The target is the gamma subunit of an NAD-dependent formate dehydrogenase from Actinomycetota. The binding site spreads mostly across helices and loops, mixing aromatic side chains with charged ones.

Target sequence: MARAGRQQTEELTPRSARAEITREIAGRHAGERGPLLPILHAVQREHGYVADEDVAEVADVLNLSVAEVHGTVSFYHDFRRTPAPEHTVEVCRAEACQAVGAAELYAAAQDRFAGRHDVEVREIFCFGNCALGPSASVDGRLRGRVTAEDLAAAERGWTP

The starting design is a 66-residue minibinder: SVDTIIRIITRLIEIADKNGDKDLLYQAHELMMALKRIEGYLSDRNRRRLKELKDIITFVYRRIYQ

In silico complex, binder last:
């Protein structure tokens, strides 16, 4: 009895190269206890962000619902869902930084960069290190005692 | 109580960080996700404490898995 006569290779729809890499990462950790967070961090390290495709692949490998994986990704603001923009401004909003004007700095950053899709303004909560507050980072370079003028100076350095 | 659960999460994260214990850190994560499911019933103070714990646990994850 012939069973293979109808299959054509051009009709196969293989996984994308990204999906194959994500499944390899998930497979490396799947036997560990509590593998989800290590996998998601490794996926973000590899691709720069966690796409919907990655969530689906991780869920499939771990036999979790997409909702469970998505819930974890969404819970932690450290995970990105789209590629990072050209510039990132992060302002510490921890309680100790609030005492030295972090809320005002965050509002100033949001206002200054409003409408710019090449700039992302995010809050972060620095762990126990606000003695030099308000702390902020611009493109990953952390600074203490940041003012609104420091943000303006950084922006001028971006544009010709 | 919610305060008790938050204190337990905090303690689990501290022990996990000290000992490099990935299982305890994941258990802390699971308790935090349980609190998120009832986030609407949390006081403003406890919602803020949970938000701060998210950053603390992320920092510990980075240190342990680096």
């Amino acid at each position: 009895m012939a069973r293979a006569g109808r299959q054509q290779t051009e009709e196969l729809t293989p996984r994308s190269a990204r999906a194959e890499i994500t499944r390899e990462i998930a497979g490396r950790h799947a036997g560990e206890r509590g593998p989800l967070l290590p996998i998601l961090h490794a996926v973000q390290r590899e691709h720069g962000y966690v796409a919907d495709e990655d969530v689906a692949e991780v869920a499939d490998v771990l036999n979790l619902s997409v909702a469970e994986v998505h819930g974890t990704v969404s819970f932690y603001h450290d995970f990105r869902r789209t590629p990072a923009p050209e510039h990132t401004v992060e302002v510490c909003r921890a309680e100790a930084c609030q005492a030295v004007g972090a809320a005002e700095l965050y509002a100033a950053a949001q206002d200054r960069f409003a409408g710019r899709h090449d700039v992302e303004v995010r809050e972060i909560f620095c762990f126990g290190n606000c003695a030099l507050g308000p702390s902020a980072s611009v493109d990953g370079r952390l600074r203490g005692r940041v003012t609104a003028e420091d943000l303006a100076a950084a922006e001028r350095g971006w544009t010709p | 109580s919610v305060d008790t659960i938050i204190r337990i999460i905090t303690r689990l994260i501290e022990i996990a960080d000290k000992n490099g214990d990935k299982d305890l850190l994941y258990q802390a994560h699971e308790l935090m996700m349980a609190l998120k499911r009832i986030e609407g019933y949390l006081s403003d103070r406890n919602r803020r404490r949970l938000k701060e714990l998210k950053d603390i646990i992320t920092f510990v994850y980075r240190r342990i898995y680096q």

Nothing here has been tested at the bench: all structures and effects on binding are computed. In the starting model, the binder meets the target with its second and third helices. Each candidate adds mutations to the running best, which at first is the starting design, and those mutations carry forward only if the candidate beats it.

Is E52D/R62D an upgrade over the running best for binding?

Result: No, it's a predicted downgrade. Binder Arg62, on helix 3, forms a salt bridge with target Asp78, while binder Glu52 only grazes target Glu95 and Phe125. Aspartate at 62 would put two negative charges together, a plausible penalty, although the candidate has no reliable pose to confirm it.

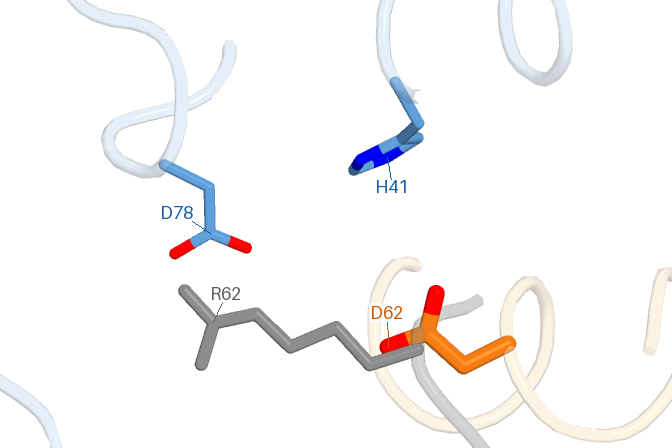
R62D near target His41 and Asp78, with the old side chain in gray, the new one in orange and target residues in blue. The close-ups each come from a single predicted structure, whose polar contacts are dashed; some don't hold up in repeat predictions, and the text doesn't count them.

Would the K36V/Y65I variant be preferred over the running best for engaging the target?

Result: No, the running best is predicted to bind better. Binder Lys36, on helix 2, lies against target Phe75, and binder Tyr65, at the end of helix 3, rests on target Pro38. The shorter, branched replacements may not reach those partners, but their placement is uncertain.

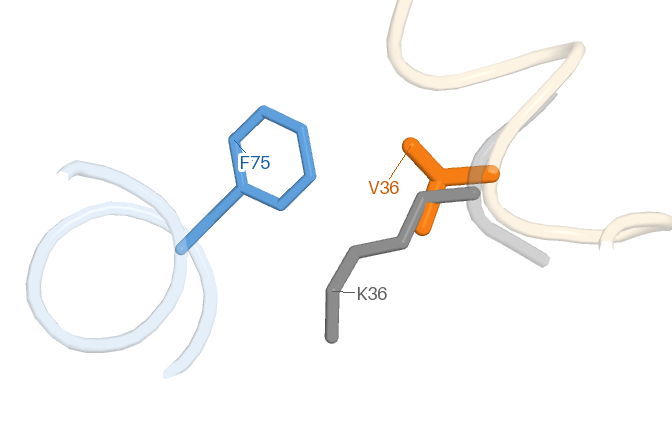
K36V beside target Phe75.

In the computational model, does H29F/F59S tighten or loosen the complex with the target?

Result: It loosens the modelled complex. Binder His29, on helix 2, touches target Leu37, Thr72 and Tyr76 and hydrogen-bonds to that tyrosine, which a phenylalanine ring cannot do. Binder Phe59 only brushes target Phe127. Losing the hydrogen bond is a reasonable suspect, though the mutations come together and yield no dependable pose.

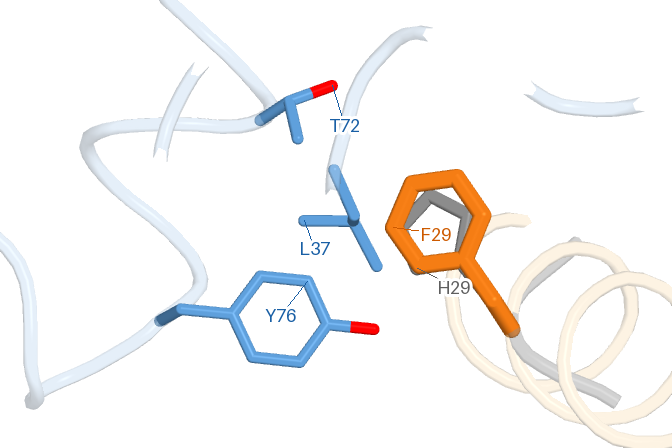
H29F among target Leu37, Thr72 and Tyr76.

Evaluate Y26R/I57L: better binder, worse binder, or equivalent?

Result: A better binder, by prediction, and the new running best. On helix 2, binder Arg26 keeps the tyrosine's contact with target Gly34 and also lies along target Arg33, despite their shared positive charge. On helix 3, Leu57 meets target Tyr76 as isoleucine does. The added packing or leucine's different branching may help, but neither mutation can claim the gain alone.

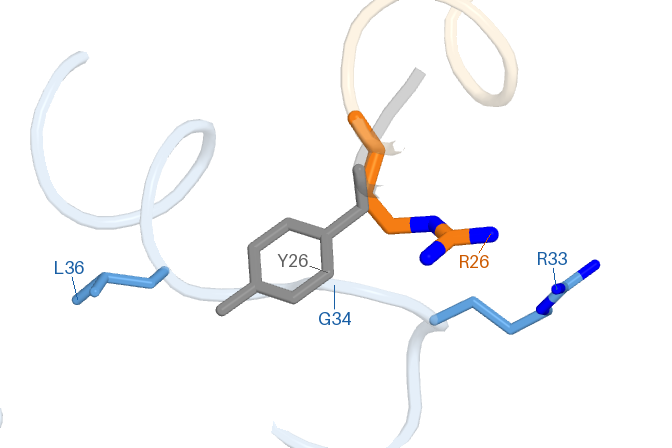
Y26R with target Arg33, Gly34 and Leu36.

Is this binder improved by T58F/F59E?

Result: It appears not; predicted binding worsens sharply. On helix 3 of the running best, Thr58 sits against target Asp78, and Phe59 now leans on target Phe125 and Phe127. Glutamate may be a poor neighbour for those rings, but with no trustworthy pose for the candidate, the cause stays open.

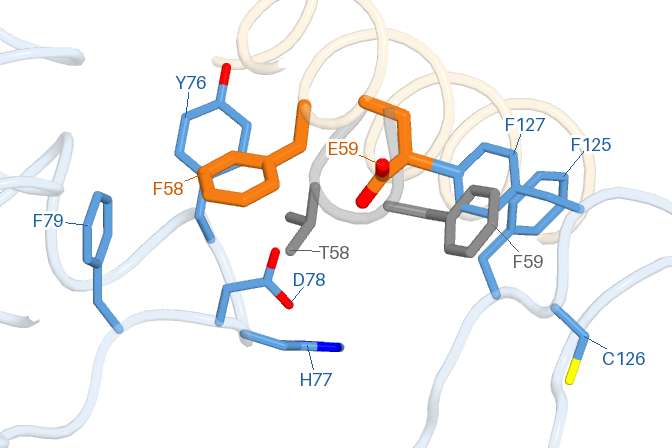
T58F/F59E with target residues including Tyr76, Asp78, Phe125 and Phe127.

Does R26Y/T58F sacrifice binding strength?

Result: Yes, predicted strength is sacrificed. Restoring tyrosine removes the binder arginine that lies along target Arg33, while phenylalanine replaces the small threonine next to target Asp78. The model cannot place this candidate with confidence. Undoing part of the earlier gain could matter as much as adding the ring.

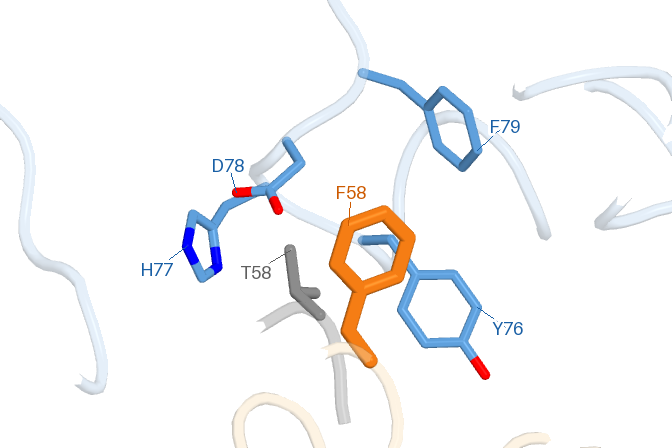
T58F with target Tyr76, His77, Asp78 and Phe79.

Is I56V/Y61T an upgrade over the running best for binding?

Result: No, it's a downgrade in the model. On helix 3, binder Ile56 contacts target Phe125 and Phe127, and binder Tyr61 spans target Leu37, Pro38 and His41. Both replacements are smaller and probably cover less of these largely nonpolar patches, though the new contacts are unresolved.

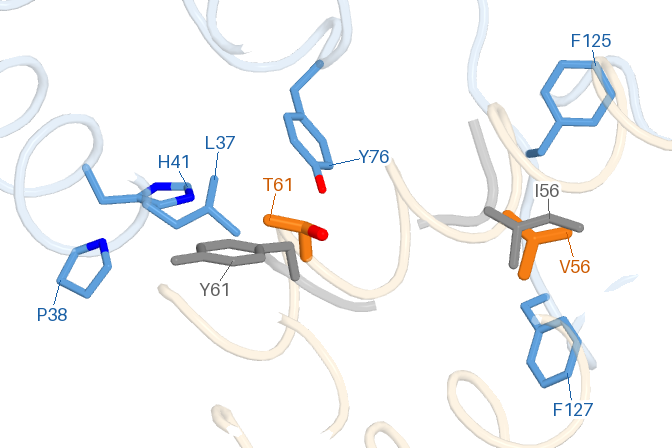
I56V/Y61T with target Leu37, Pro38, His41, Tyr76, Phe125 and Phe127.

Would the I56R/T58D variant be preferred over the running best for engaging the target?

Result: No, the running best is expected to bind far better. Arginine would bring a charge to where binder Ile56 meets target Phe125 and Phe127, and aspartate at 58 would face the target's own Asp78. Either mismatch could explain why no convincing complex emerges.

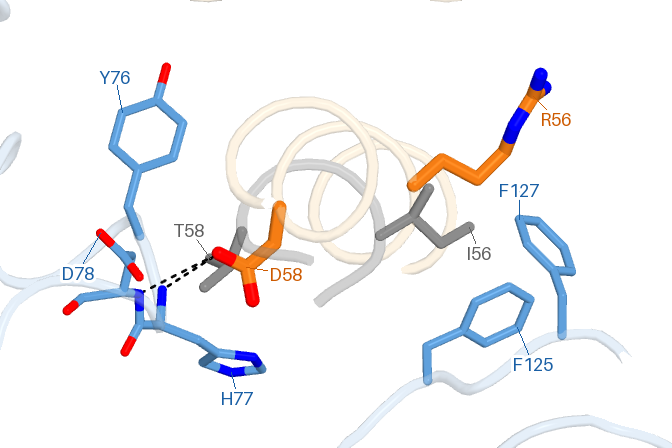
I56R/T58D with target Tyr76, His77, Asp78, Phe125 and Phe127.

In the computational model, does K54V/F59M tighten or loosen the complex with the target?

Result: It loosens the modelled complex greatly. Binder Lys54, on helix 3, lays its long side chain against target Phe75, and valine may be too short to do likewise. Methionine also replaces the binder ring that touches target Phe125 and Phe127. The resulting pose is too uncertain to show which change matters.

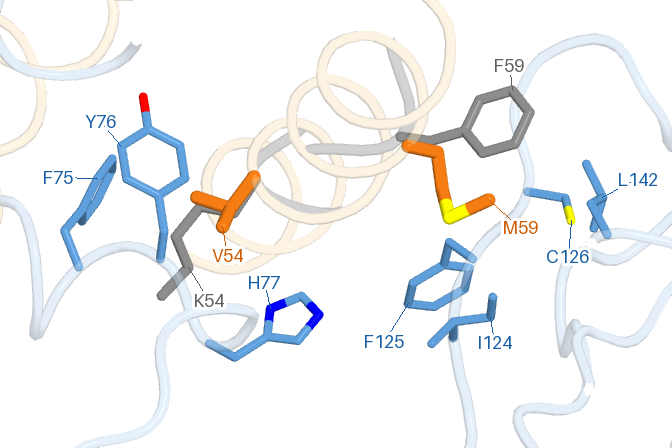
K54V/F59M with target residues including Phe75, Tyr76, His77 and Phe125.

Evaluate H29M/Y65E: better binder, worse binder, or equivalent?

Result: A much worse binder, by prediction. Methionine cannot reproduce the hydrogen bond from binder His29 to target Tyr76, and glutamate lacks the flat face that binder Tyr65 offers target Pro38. Both losses are plausible causes, inferred from the old contacts because the new arrangement is unreliable.

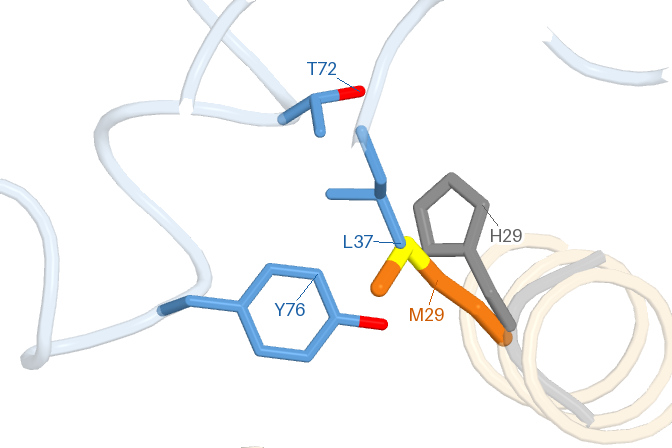
H29M, superimposed on the earlier design's pose, with target Leu37, Thr72 and Tyr76.

Is this binder improved by F59R/R63E?

Result: It appears so; predicted binding improves, and this becomes the running best. Binder Phe59's contacts with target Phe125 and Phe127 disappear, as does binder Arg63's faint touch on Phe127. Neither replacement holds a steady contact. Instead, binder Lys51 and Glu52 settle against target Phe125, and binder Asp55 hydrogen-bonds to its backbone. The benefit seems indirect: Arg59 and Glu63 are about one helical turn apart, where opposite charges could stabilize helix 3.

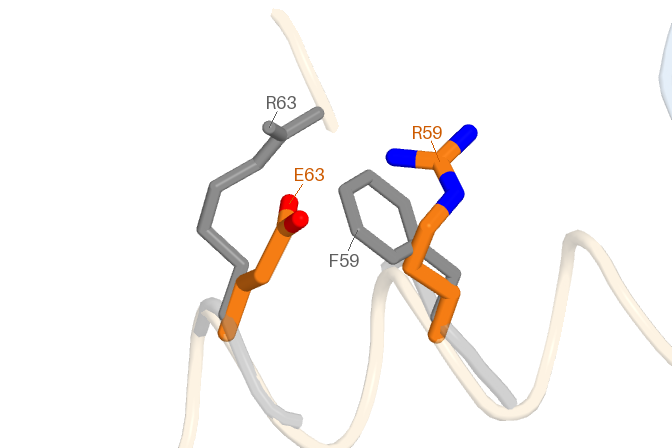
F59R/R63E with the two binders superimposed and no target residue near enough to draw.

Does L50A/R62Q sacrifice binding strength?

Result: Yes, a great deal of predicted strength is lost. Binder Leu50, on helix 3, touches target Phe75, while binder Arg62 contacts target His41 and pairs with target Asp78. Alanine trims the hydrophobic side chain and glutamine removes the charge. Either might hurt, and there is no firm pose to help decide.

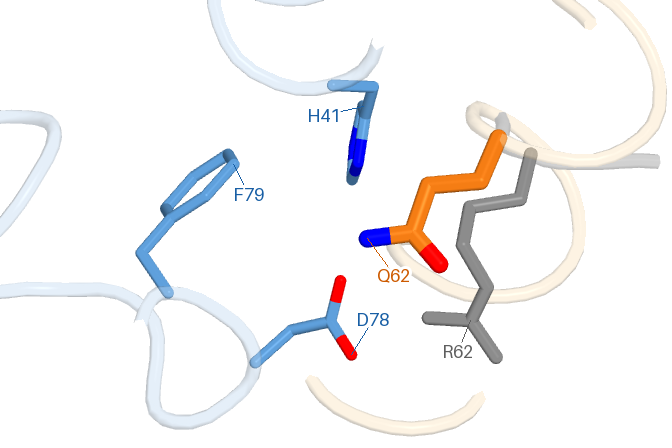
R62Q, superimposed on the earlier design's pose, with target His41, Asp78 and Phe79.

Is K36R/E39R an upgrade over the running best for binding?

Result: No, it's a large predicted downgrade. Binder Arg36 keeps lysine's contacts with target Gly71 and Phe75, and position 39, also on helix 2, gives up only a glancing touch on Phe75. Elsewhere, binder Asp23 loses its salt bridge to target Arg33, and binder Met33 and Thr58 part from target Tyr76 and His41, respectively. That suggests a shift in how the whole binder sits.

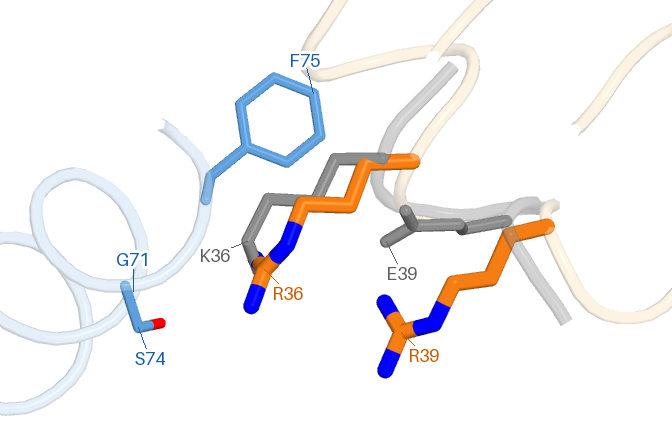
K36R/E39R with target Gly71, Ser74 and Phe75.

Would the K51T/K54Y variant be preferred over the running best for engaging the target?

Result: No, the running best binds far better in the model. Binder Lys51 forms a salt bridge with target Glu123 and rests on target Phe125. Binder Lys54 lies across target Phe75 and Tyr76 and hydrogen-bonds to the Phe75 backbone. Lysine offers a flexible, greasy stem with a charged tip, a combination both replacements lack, which may be why the candidate finds no clear pose.

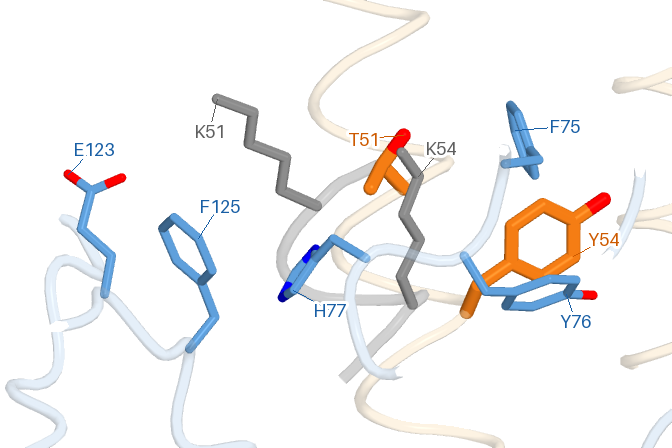
K51T/K54Y with target Phe75, Tyr76, His77, Glu123 and Phe125.

In the computational model, does D55S/T58F tighten or loosen the complex with the target?

Result: It tightens the modelled complex, and both mutations join the running best. Binder Phe58 keeps threonine's contacts with target His41, Tyr76 and Asp78 and reaches target Phe79 too. Binder Ser55 still touches target Phe125, without aspartate's hydrogen bond to the backbone.

The gain comes even though binder Asp23 and Arg62 lose their salt bridges, Arg62 leaves target His41, and binder Glu52 nears the like-charged target Glu95. Filling an aromatic pocket may outweigh those costs. Yet T58F also appears in two earlier losing candidates, so its value probably depends on the surrounding binder residues, perhaps Ser55 or Arg59.

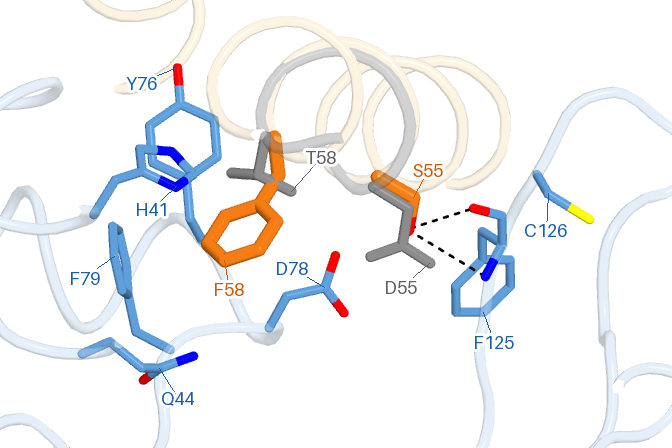
D55S/T58F with target residues including His41, Tyr76, Asp78, Phe79 and Phe125.

Evaluate K36R/F58E: better binder, worse binder, or equivalent?

Result: A far worse binder, as computed. Binder Arg36 retains the contacts with target Gly71 and Phe75. Binder Glu58 hydrogen-bonds to the backbone of target His77 and Asp78, but loses target His41 and Phe79 and brings its charge close to Asp78. Restored salt bridges from binder Asp23 and Arg62 apparently cannot compensate, though Arg36 may share the blame.

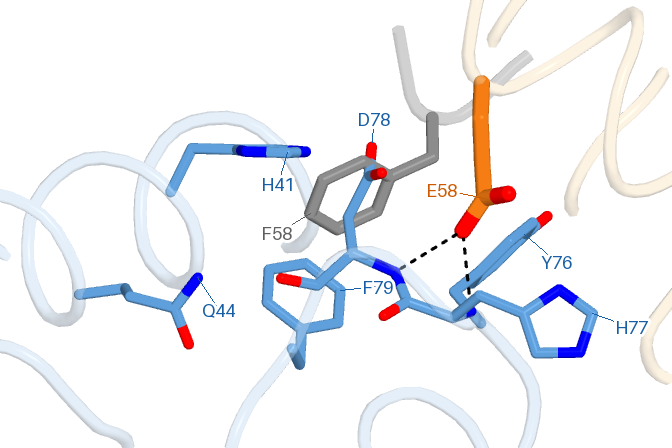
F58E with target residues including His41, Tyr76, His77, Asp78 and Phe79.

Is this binder improved by K36R/F58L?

Result: It appears not; predicted binding worsens. Binder Leu58 keeps target Tyr76, Asp78 and Phe79 but trades His41 for Leu37. Binder Tyr61 also loses target His41, and position 36 loses target Gly71. Since the previous candidate carries K36R too, the smaller setback here suggests that this pocket prefers a hydrophobic side chain to an acidic one.

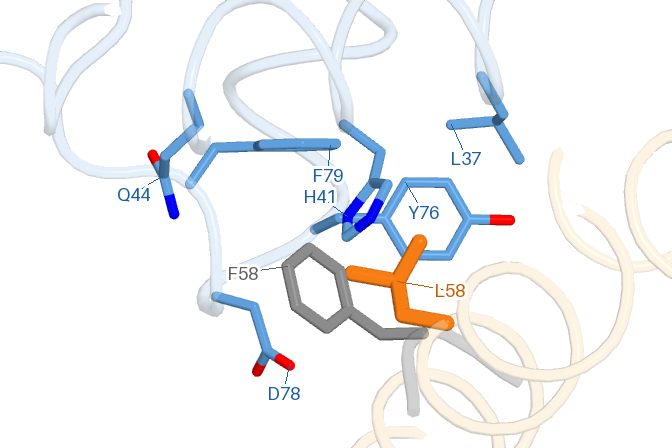
F58L with target residues including Leu37, His41, Tyr76, Asp78 and Phe79.

Does M33Y/Y65Q sacrifice binding strength?

Result: Yes, predicted strength falls steeply. Binder Met33, on helix 2, fits against target Phe75 and Tyr76. Binder Tyr65 covers target Pro38 and hydrogen-bonds through its backbone to target Arg45. A rigid tyrosine may crowd the first spot, and glutamine removes the ring from the second, but the model offers no secure pose to check either idea.

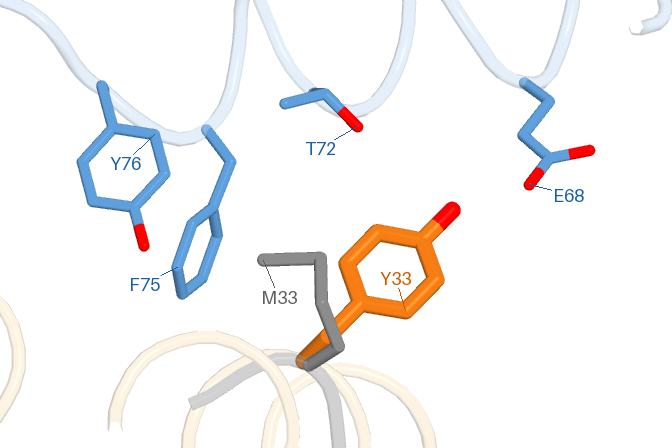
M33Y, superimposed on the earlier design's pose, with target Glu68, Thr72, Phe75 and Tyr76.

Is K54L/F58N an upgrade over the running best for binding?

Result: No, it's a major predicted downgrade. Binder Leu54 still touches target Phe75 and Tyr76 but cannot make lysine's hydrogen bond to the backbone. Binder Asn58 gains a hydrogen bond to target His41 while losing target Phe79, and binder Met32 slips off target Phe75. The new polar contact seems a poor exchange for those losses.

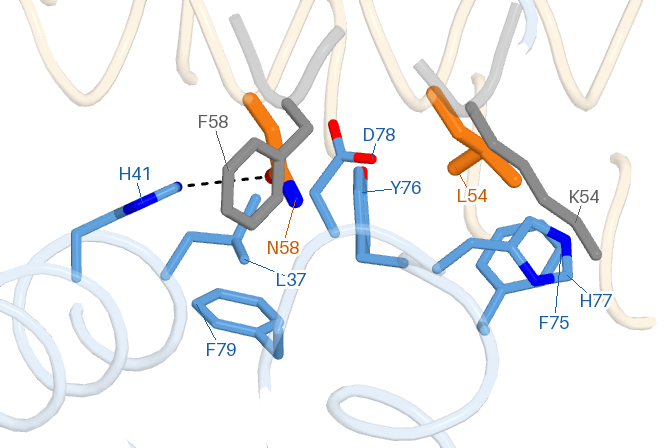
K54L/F58N with target residues including His41, Phe75, Tyr76, Asp78 and Phe79.

The overall best design combines Y26R/I57L, F59R/R63E and D55S/T58F. It is predicted to bind far better than the starting design, and its interface is modelled with confidence.

Final sequence: SVDTIIRIITRLIEIADKNGDKDLLRQAHELMMALKRIEGYLSDRNRRRLKELKSILFRVYREIYQ

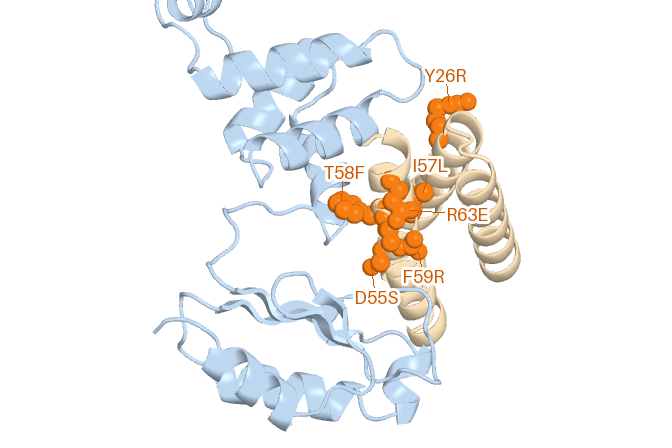
The whole final complex, with the target in pale blue, the binder in pale orange and side chains that differ from the start as orange spheres.

So what does this target want from a binder? The predictions favor broad coverage of target Phe75 and Tyr76 by long or hydrophobic side chains: binder Met32, Met33, Lys36, Leu50 and Leu57. Binder His29 and Lys54 add hydrogen bonds to their packing on that same patch. Nearby, the favored design places Phe58 among target His41, Tyr76, Asp78 and Phe79, alongside a small Ser55, and covers target Pro38 with the rings of Tyr61 and Tyr65.

Around the edges, the predictions favor binder Lys51 pairing with target Glu123 beside Phe125, hydrophobic binder Ile56 against target Phe127, and binder Arg26 along target Arg33 and Gly34. The binder's Arg59 and Glu63 are favored as a pair without steadily touching the target.

The predictions discourage acidic residues at binder positions 58 and 62, near target Asp78, as well as shrinking the tyrosines at 61 and 65 or replacing His29 and the lysines at 36, 51 and 54. Even the conservative K36R appears only in losing candidates, and extra salt bridges or hydrogen bonds do not guarantee better predicted binding. Because every candidate changes two residues, these preferences are firmer for the combinations than for any single position.